Side-chain replacements in a minibinder against a putative archaeal metallopeptidase

The target was a putative phage metallopeptidase domain-containing protein from Archaea.

Target sequence: MQYMDAPDIRQRMEHIVRTVGMDHVDLTRVACFRSKGSSTRRIIARCHGLPKVMQLGLNTRAFYCIEMISERFDRMSEDDQTYVLIHELMHIPKSFGGGFRQHDFVCRREVQKVQKLYRQRCDPEARNGSVLDQLKTAFKMNAGKE

Starting minibinder: MKYKGLSEEEQKKLEKVQKKLAKLQIAMEKGIPSEVKITEEEKELMKRVYRNSSPLEILEMIKEMHKLQEEEKKKLEQ

The predicted pose of the binder on its target:
């Protein structure tokens, strides 16, 4: 099993967290990796966390490692990849206490709701493109400093 | 598991404390008392290793703890 740093995944997770407002996720306490050589055929991602006794013994807060299994994750469409990233982030509990949220919170329906919100907030023409044009017109900055 | 900057003696101590923590984690999950004691020297060694660890090394620590917990659970089921 080989692990590789995944700064692109981290950047995508940062954007998701900021865009949908996952205020409980402290990304300074989250690391992102790709892995190769996994024997699994069904798992796309794993979320690993410091056990509670390590948090207590180290006098530190939770730390999470999110692993994307490169053989499966990298072949997915961008939308499916975004679904997986949202799913893994939603497993992190609001307490940030080193456990994981239960499956009843992180079901497909709930992940799809968050992904829909993410898309809406990312699409300037659906939400923000028209607002920006309206502001330019209202202020008569027509060729404002363009 | 070997960590950079540790003597063989320190590595052996770290392995011992990791086994203690695995036992303590299991007892905590089952809600039963544990007689495991972690010394201040052991705590300081763990803190130094963790503080100097890259994120990848932290992942390996997490995986090692899971491995040790599973091994300890099998012993208890005998």
């Amino acid at each position: 099993m080989q692990y590789m740093d995944a700064p692109d995944i981290r950047q995508r997770m940062e954007h998701i967290v900021r865009t949908v407002g996952m205020d409980h996720v402290d990304l300074t306490r989250v690391a992102c990796f790709r892995s190769k050589g996994s024997s699994t055929r069904r798992i796309i991602a794993r979320c690993h966390g410091l056990p509670k006794v390590m948090q207590l013994g180290l006098n530190t807060r939770a730390f999470y490692c999110i692993e994307m299994i490169s053989e499966r994750f990298d072949r997915m469409s961008e939308d499916d990849q975004t679904y997986v990233l949202i799913h893994e982030l939603m497993h992190i509990p609001k307490s940030f206490g080193g456990g994981f949220r239960q499956h009843d919170f992180v079901c497909r329906r709930e992940v799809q709701k968050v992904q829909k919100l993410y898309r809406q907030r990312c699409d300037p023409e659906a939400r923000n493109g028209s607002v920006l044009d309206q502001l330019k017109t209202a202020f008569k900055m027509n060729a404002g400093k363009e | 598991m070997k960590y950079k900057g540790l003597s063989e003696e320190e590595q052996k101590k770290l392995e011992k404390v990791q086994k203690k923590l695995a036992k303590l984690q299991i007892a905590m999950e089952k809600g039963i008392p544990s007689e495991v004691k972690i010394t201040e020297e052991e705590k300081e060694l763990m803190k130094r290793v963790y503080r100097n660890s890259s994120p990848l090394e932290i992942l390996e620590m997490i995986k090692e703890m899971h491995k040790l917990q599973e091994e300890e659970k099998k012993k208890l089921e005998q």

Nothing was tested at the bench; all structures and effects on binding are a model's predictions.

The first mutant was Y50D/I62H, and predicted binding was greatly diminished. Binder Y50 had hydrogen-bonded to target R29 and rested on target L50, L58 and T60, while binder I62 lay against target G49 and L50. The mutant could not be placed reliably, probably because polar groups suit this largely nonpolar surface poorly.

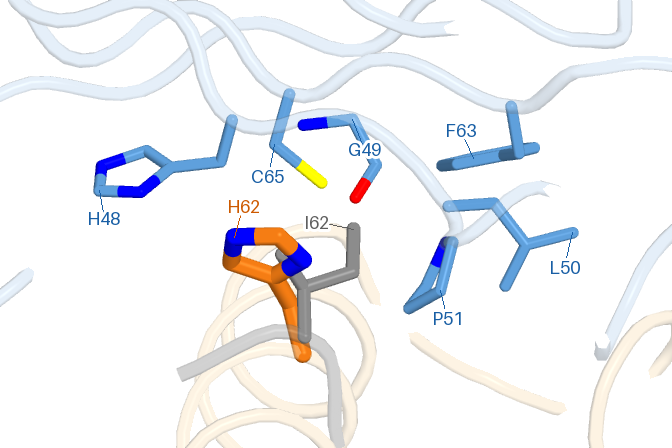
I62H beside target G49 and L50, with the old side chain in gray, the new one in orange and the target's residues in blue. Only one of the repeated predictions is pictured each time, with dashes for its possible hydrogen bonds; some don't hold up in repeat predictions, and the text doesn't count them.

L24T/M65E was likely a setback relative to the starting design. The new threonine still met target V53 and the glutamate still met target M54, as the old side chains had. Making the same contacts with more polar groups presumably gave a poorer hydrophobic fit.

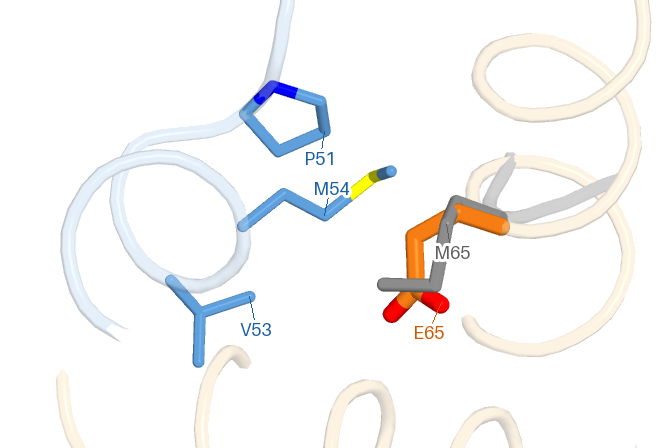
M65E with target P51, V53 and M54.

The Y50R/I58M variant appeared in the model to bind far less strongly than the starting design. The arginine kept target L58 and T60 but lost target L50 and the hydrogen bond to R29, whose positive charge may have repelled it. The methionine added target L50 to the isoleucine's contact with target F63, while binder K47 came away from target L58.

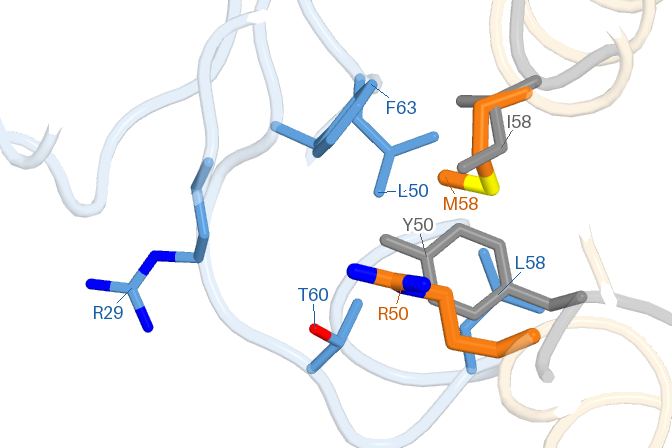
Y50R/I58M among target R29, L50, L58, T60 and F63.

With Q25H/M61F, predicted affinity fell steeply, and no trustworthy complex emerged. Binder Q25 had hydrogen-bonded to the backbone of target V53, and binder M61 had leaned on target M54. Rigid rings may have been unable to follow the paths of these flexible side chains.

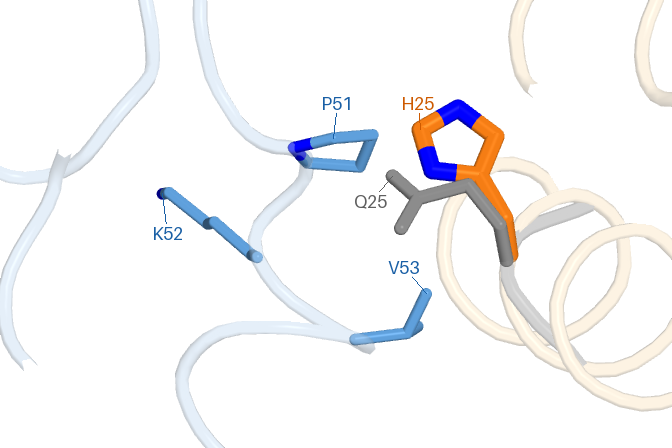
Q25H near target P51, K52 and V53.

Next came L59K/M65N, and modelled binding was severely weakened. Binder L59 had nestled among target Y3, F33, H48 and C65, and binder M65 against target M54. The binding mode became uncertain, and the cost of burying a lysine in that aromatic patch is a plausible reason.

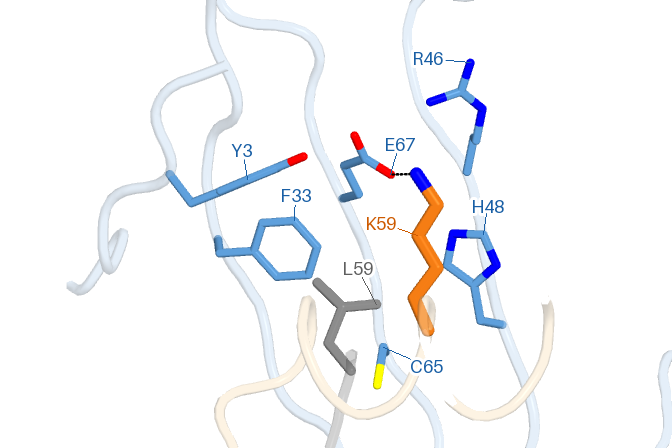
L59K facing target Y3, F33, H48 and C65.

Y50L/L56W was likely a major setback. Leucine could not supply the binder tyrosine's hydrogen bond to target R29, and tryptophan may have been too bulky where binder L56 had met target Y3 and F33. Without a dependable structure, the two effects could not be separated.

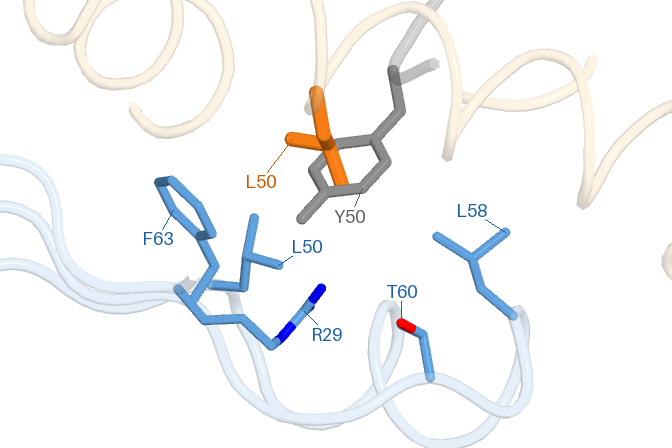
Y50L with target R29, L50, L58 and T60.

The P55K/K63I variant was predicted to bind about as strongly as the starting design. Binder P55 had only grazed target A31, F33 and C65, whereas the lysine settled against A31. At binder position 63, isoleucine gave up a hydrogen bond to target Y3 but kept touching it and reached target H48. That hydrogen bond thus looked dispensable, and neither replacement was kept.

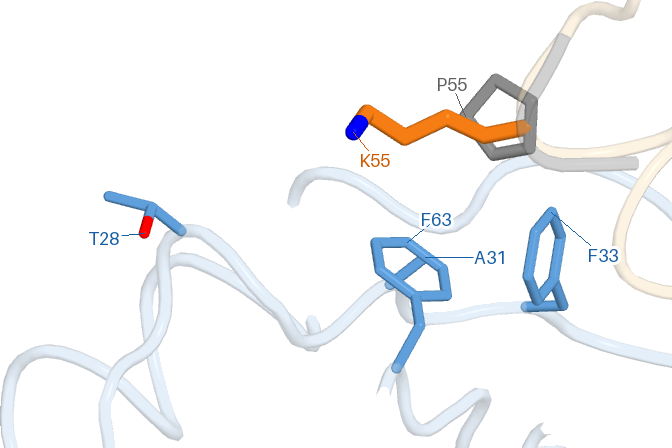
P55K near target A31 and F33.

When Q25P/L56M was made, computed affinity dropped sharply, leaving no credible arrangement of the two proteins. Proline removed the side-chain hydrogen bond to the backbone of target V53 and may have distorted the binder's first helix. Methionine seemed a milder change, replacing the leucine that touched target Y3 and F33, but it was not tried alone.

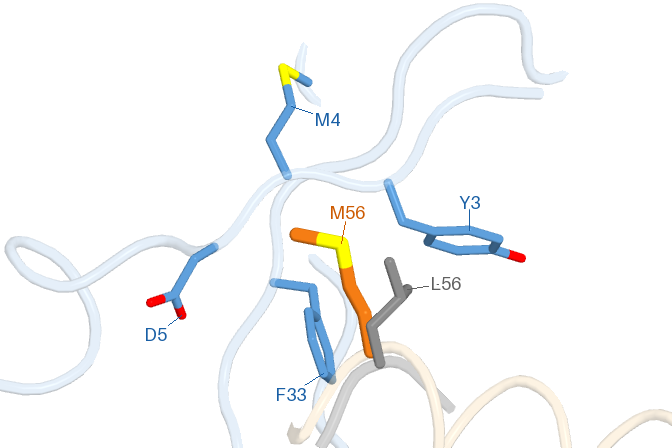
L56M beside target Y3 and F33.

In mutant Y50M/M65L, predicted binding was diminished. The methionine touched target L50 and M54 but lacked the tyrosine's contacts with target R29, L58 and T60. The leucine kept target M54 and added P51, while binder K43 and P55 picked up target L58 and A31, respectively. These gains apparently did not make up for losing the tyrosine.

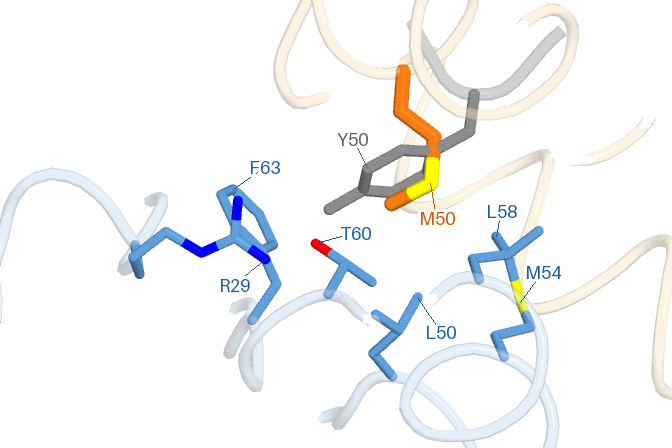
Y50M among target R29, L50, M54, L58 and T60.

Y50W/I62N was likely a large step backward, and the model could not settle on a complex. Tryptophan is aromatic, but larger than tyrosine and without the hydroxyl suited to target R29. Asparagine, meanwhile, put a polar amide where isoleucine had covered target G49 and L50. Either could have been responsible.

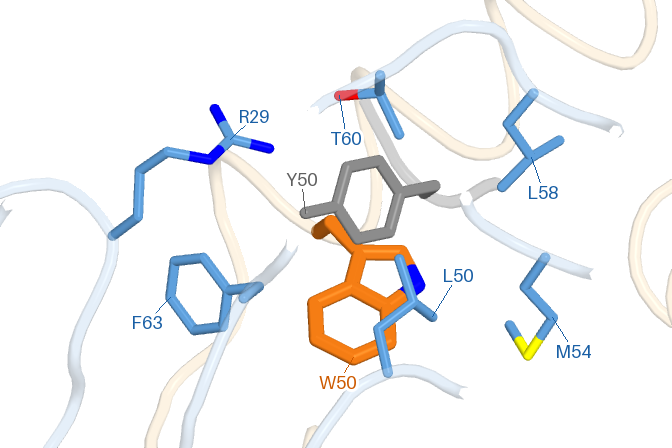
Y50W with target R29, L50, L58 and T60.

The L21D/K47T variant was expected to bind much less strongly than the starting design, and its position on the target was unresolved. Binder L21 had lain against target V53, an unpromising neighbor for a carboxylate. Threonine may also have been too short to reach target L58 as binder K47 had.

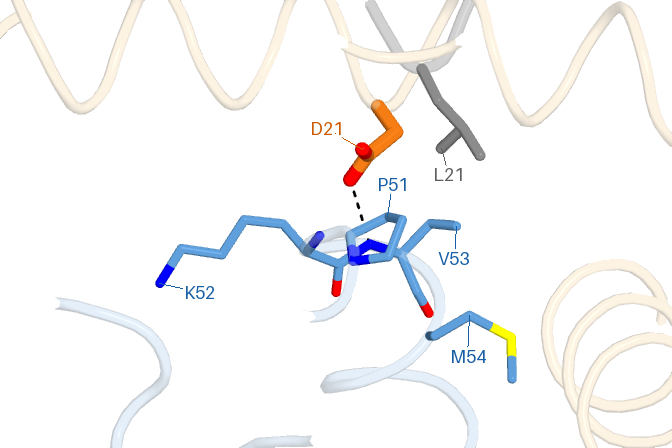
L21D near target V53 and M54.

With I58Q/M65F, predicted affinity plunged. Glutamine brought a polar group to binder I58's contact with target F63, and phenylalanine brought a stiff ring to binder M65's contact with target M54. No convincing complex formed in the model, so a mismatch in polarity or shape is only a guess.

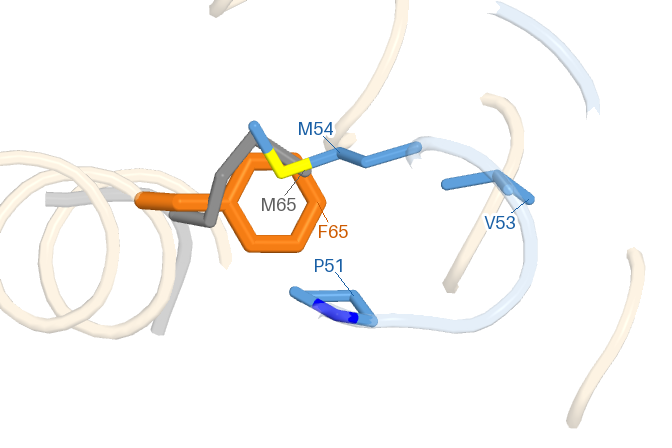
M65F with target P51, V53 and M54.

Mutant Y50H/L59Y followed, with computed binding greatly reduced and no reliable docking. Histidine was probably too short and polar to span target R29 and L58 as the binder's tyrosine had. The new tyrosine at binder position 59 may have forced a hydroxyl into the leucine's site among target Y3, F33, H48 and C65.

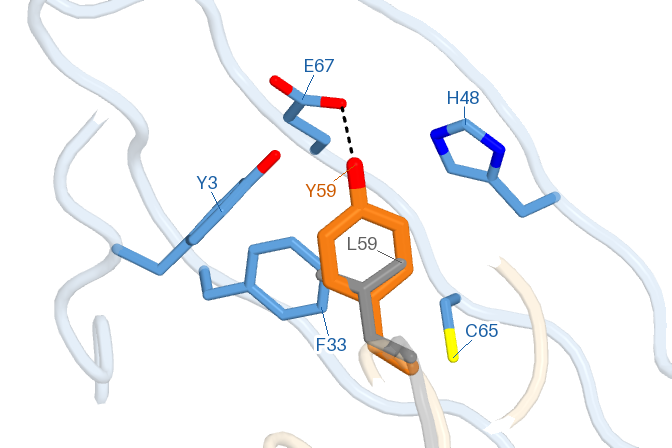
L59Y facing target Y3, F33, H48 and C65.

L21Q/M28A was likely a setback. The glutamine still touched target V53, but alanine lost the methionine's contact with target K52 and only brushed V53. Although binder Q25 gained target P51, thinner nonpolar cover around V53 could explain the decline.

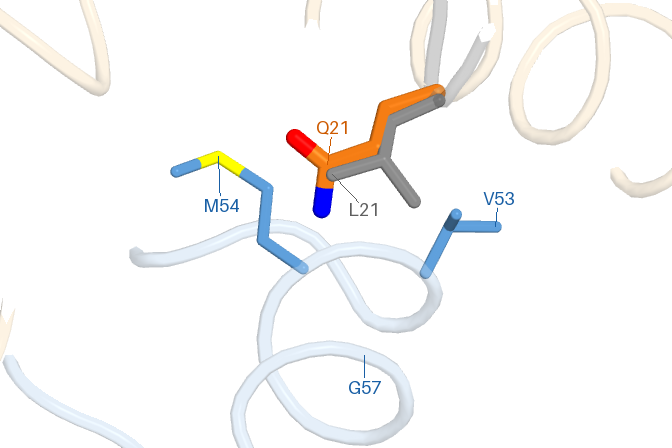
L21Q beside target V53, M54 and G57.

The L24P/E60I variant seemed, by prediction, to bind less strongly than the starting design. Proline scarcely reached target V53, which the leucine had contacted, and isoleucine found no lasting partner where the glutamate had skimmed target Y3. Binder Y50 also lost target L50 and T60, perhaps because proline disturbed the helical bundle.

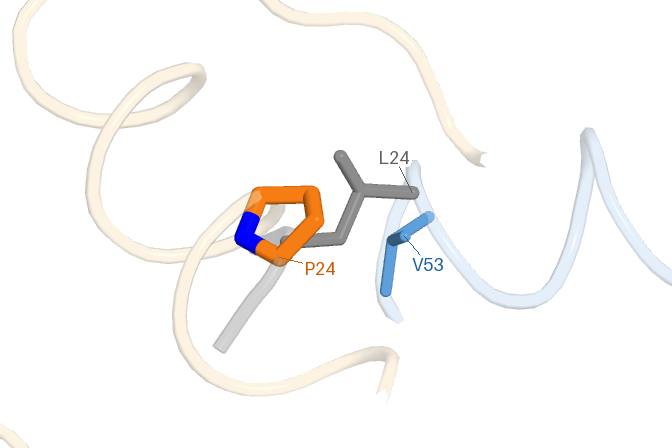
L24P next to target V53.

When L21Y/M46L was made, predicted affinity climbed above that of the starting design. The tyrosine extended the old leucine's contact with target V53 to M54 and G57, and binder L46 held target L58 as the methionine had. Binder Q25 also gained target P51. The ring's broader coverage is the likeliest explanation, though neither replacement was isolated. Both were carried forward in the new best design so far.

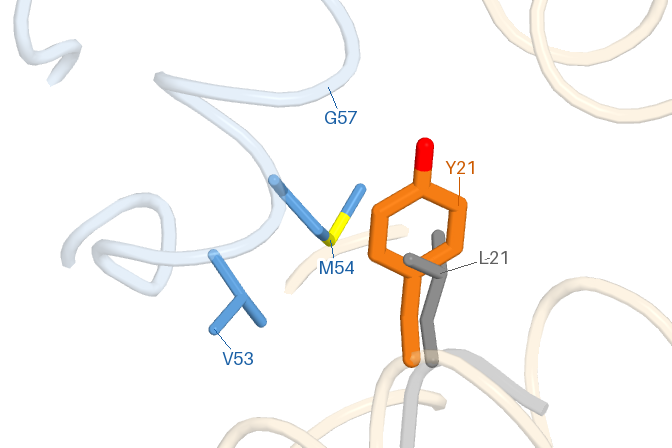
L21Y with target V53, M54 and G57.

Mutant K63L/H66E was built on that design, and predicted binding was enhanced. The leucine traded the lysine's hydrogen bond to target Y3 for nonpolar contact with both Y3 and H48. Binder H66 had had no stable partner, whereas the glutamate lay against target H48 and hydrogen-bonded to it. Since a similar trade at position 63 had accompanied no gain in P55K/K63I, the glutamate may have mattered more, but that is an inference. Both replacements were kept.

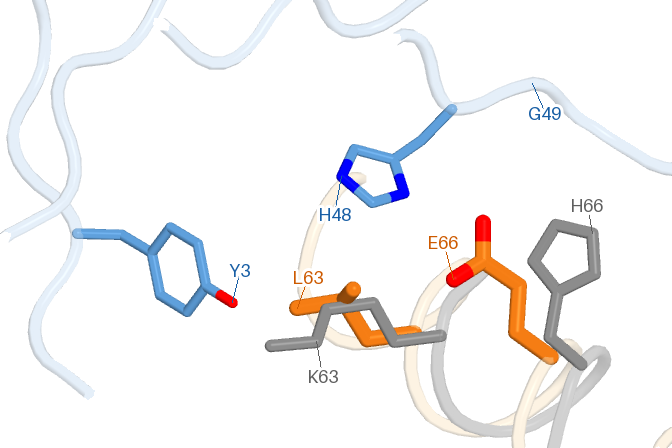
K63L/H66E with target Y3, H48 and G49.

E66K/Q69I was likely a severe setback from the best design so far. The lysine still hydrogen-bonded to target H48 but no longer lay against it, and isoleucine firmed up the glutamine's faint contact with target P51. Elsewhere, binder Y21 lost target M54, binder Y50 its hydrogen bond to target R29, and binder M65 its contact with target P51. The charge reversal may have shifted the binder, though the local contacts alone do not explain so large a loss.

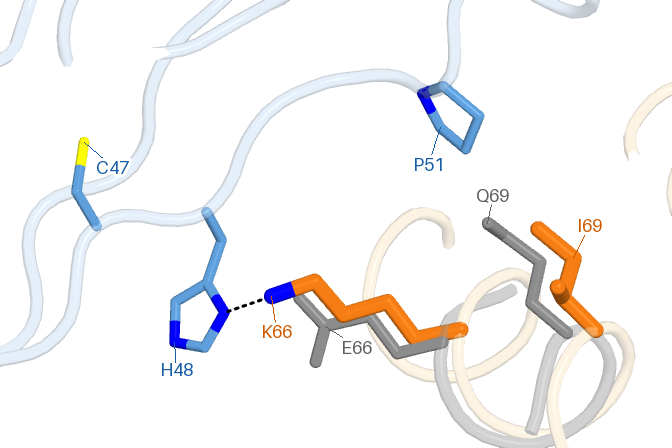
E66K/Q69I near target H48 and P51.

The L59F/E60L variant was predicted to bind about as strongly as the best design so far. Phenylalanine kept the leucine's contacts with target Y3, F33, H48 and C65 and added E67. Binder L60 reached target Y3, where the glutamate had had no steady partner, but binder I62 lost target H48. The site evidently had room for a nonpolar ring, with no net benefit, and neither replacement was kept.

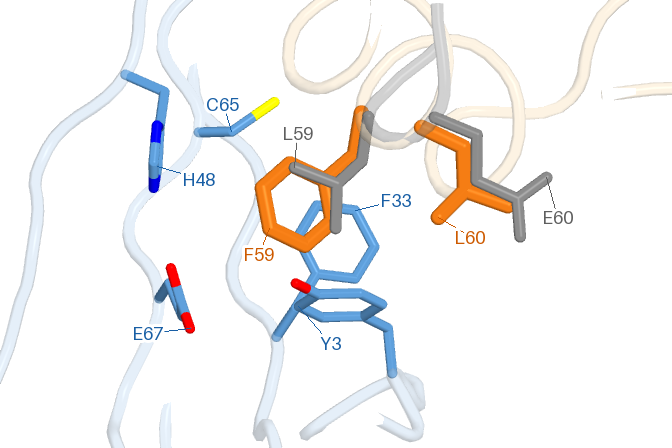
L59F/E60L with target Y3, F33, H48, C65 and E67.

The best design overall was L21Y/M46L/K63L/H66E, which had a confidently modelled interface and was predicted to bind far better than the starting design.

Final minibinder: MKYKGLSEEEQKKLEKVQKKYAKLQIAMEKGIPSEVKITEEEKELLKRVYRNSSPLEILEMILEMEKLQEEEKKKLEQ

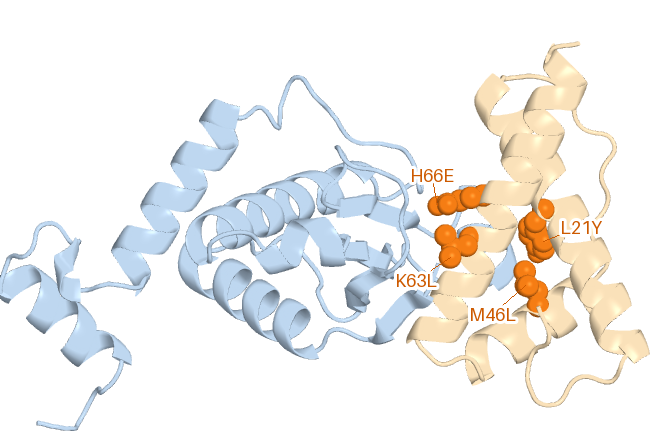
The final complex, with the target in pale blue, the binder in pale orange and the side chains that differ from the start as orange spheres.

The predictions favor broad nonpolar coverage of this target, secured by well-placed hydrogen bonds, although the paired replacements leave each residue's share uncertain. On the target's helical stretch from K52 to L58, they favor tyrosine at binder position 21, aliphatic side chains at 24, 28, 46, 61 and 65, and the long arm of binder K47. Binder Q25 supplies hydrogen bonds to the backbone of target K52 and V53. Binder position 50 appears to need tyrosine, which combines a hydrogen bond to target R29 with cover for target L50, L58 and T60; every mutant that replaced it fared worse.

Over the target's strands and neighboring loops, the predictions favor leucine at binder positions 56 and 63, leucine or phenylalanine at 59, isoleucine at 58 and 62, and glutamate at 66 to engage target H48. They argue against charged or strongly polar groups in the nonpolar contacts at binder positions 21, 24, 58, 59, 62 and 65, proline within the first helix, trimming M28 to alanine and reversing the charge at 66. Extra bulk looks worthwhile only where there is open surface to cover, as there was beside target V53, M54 and G57.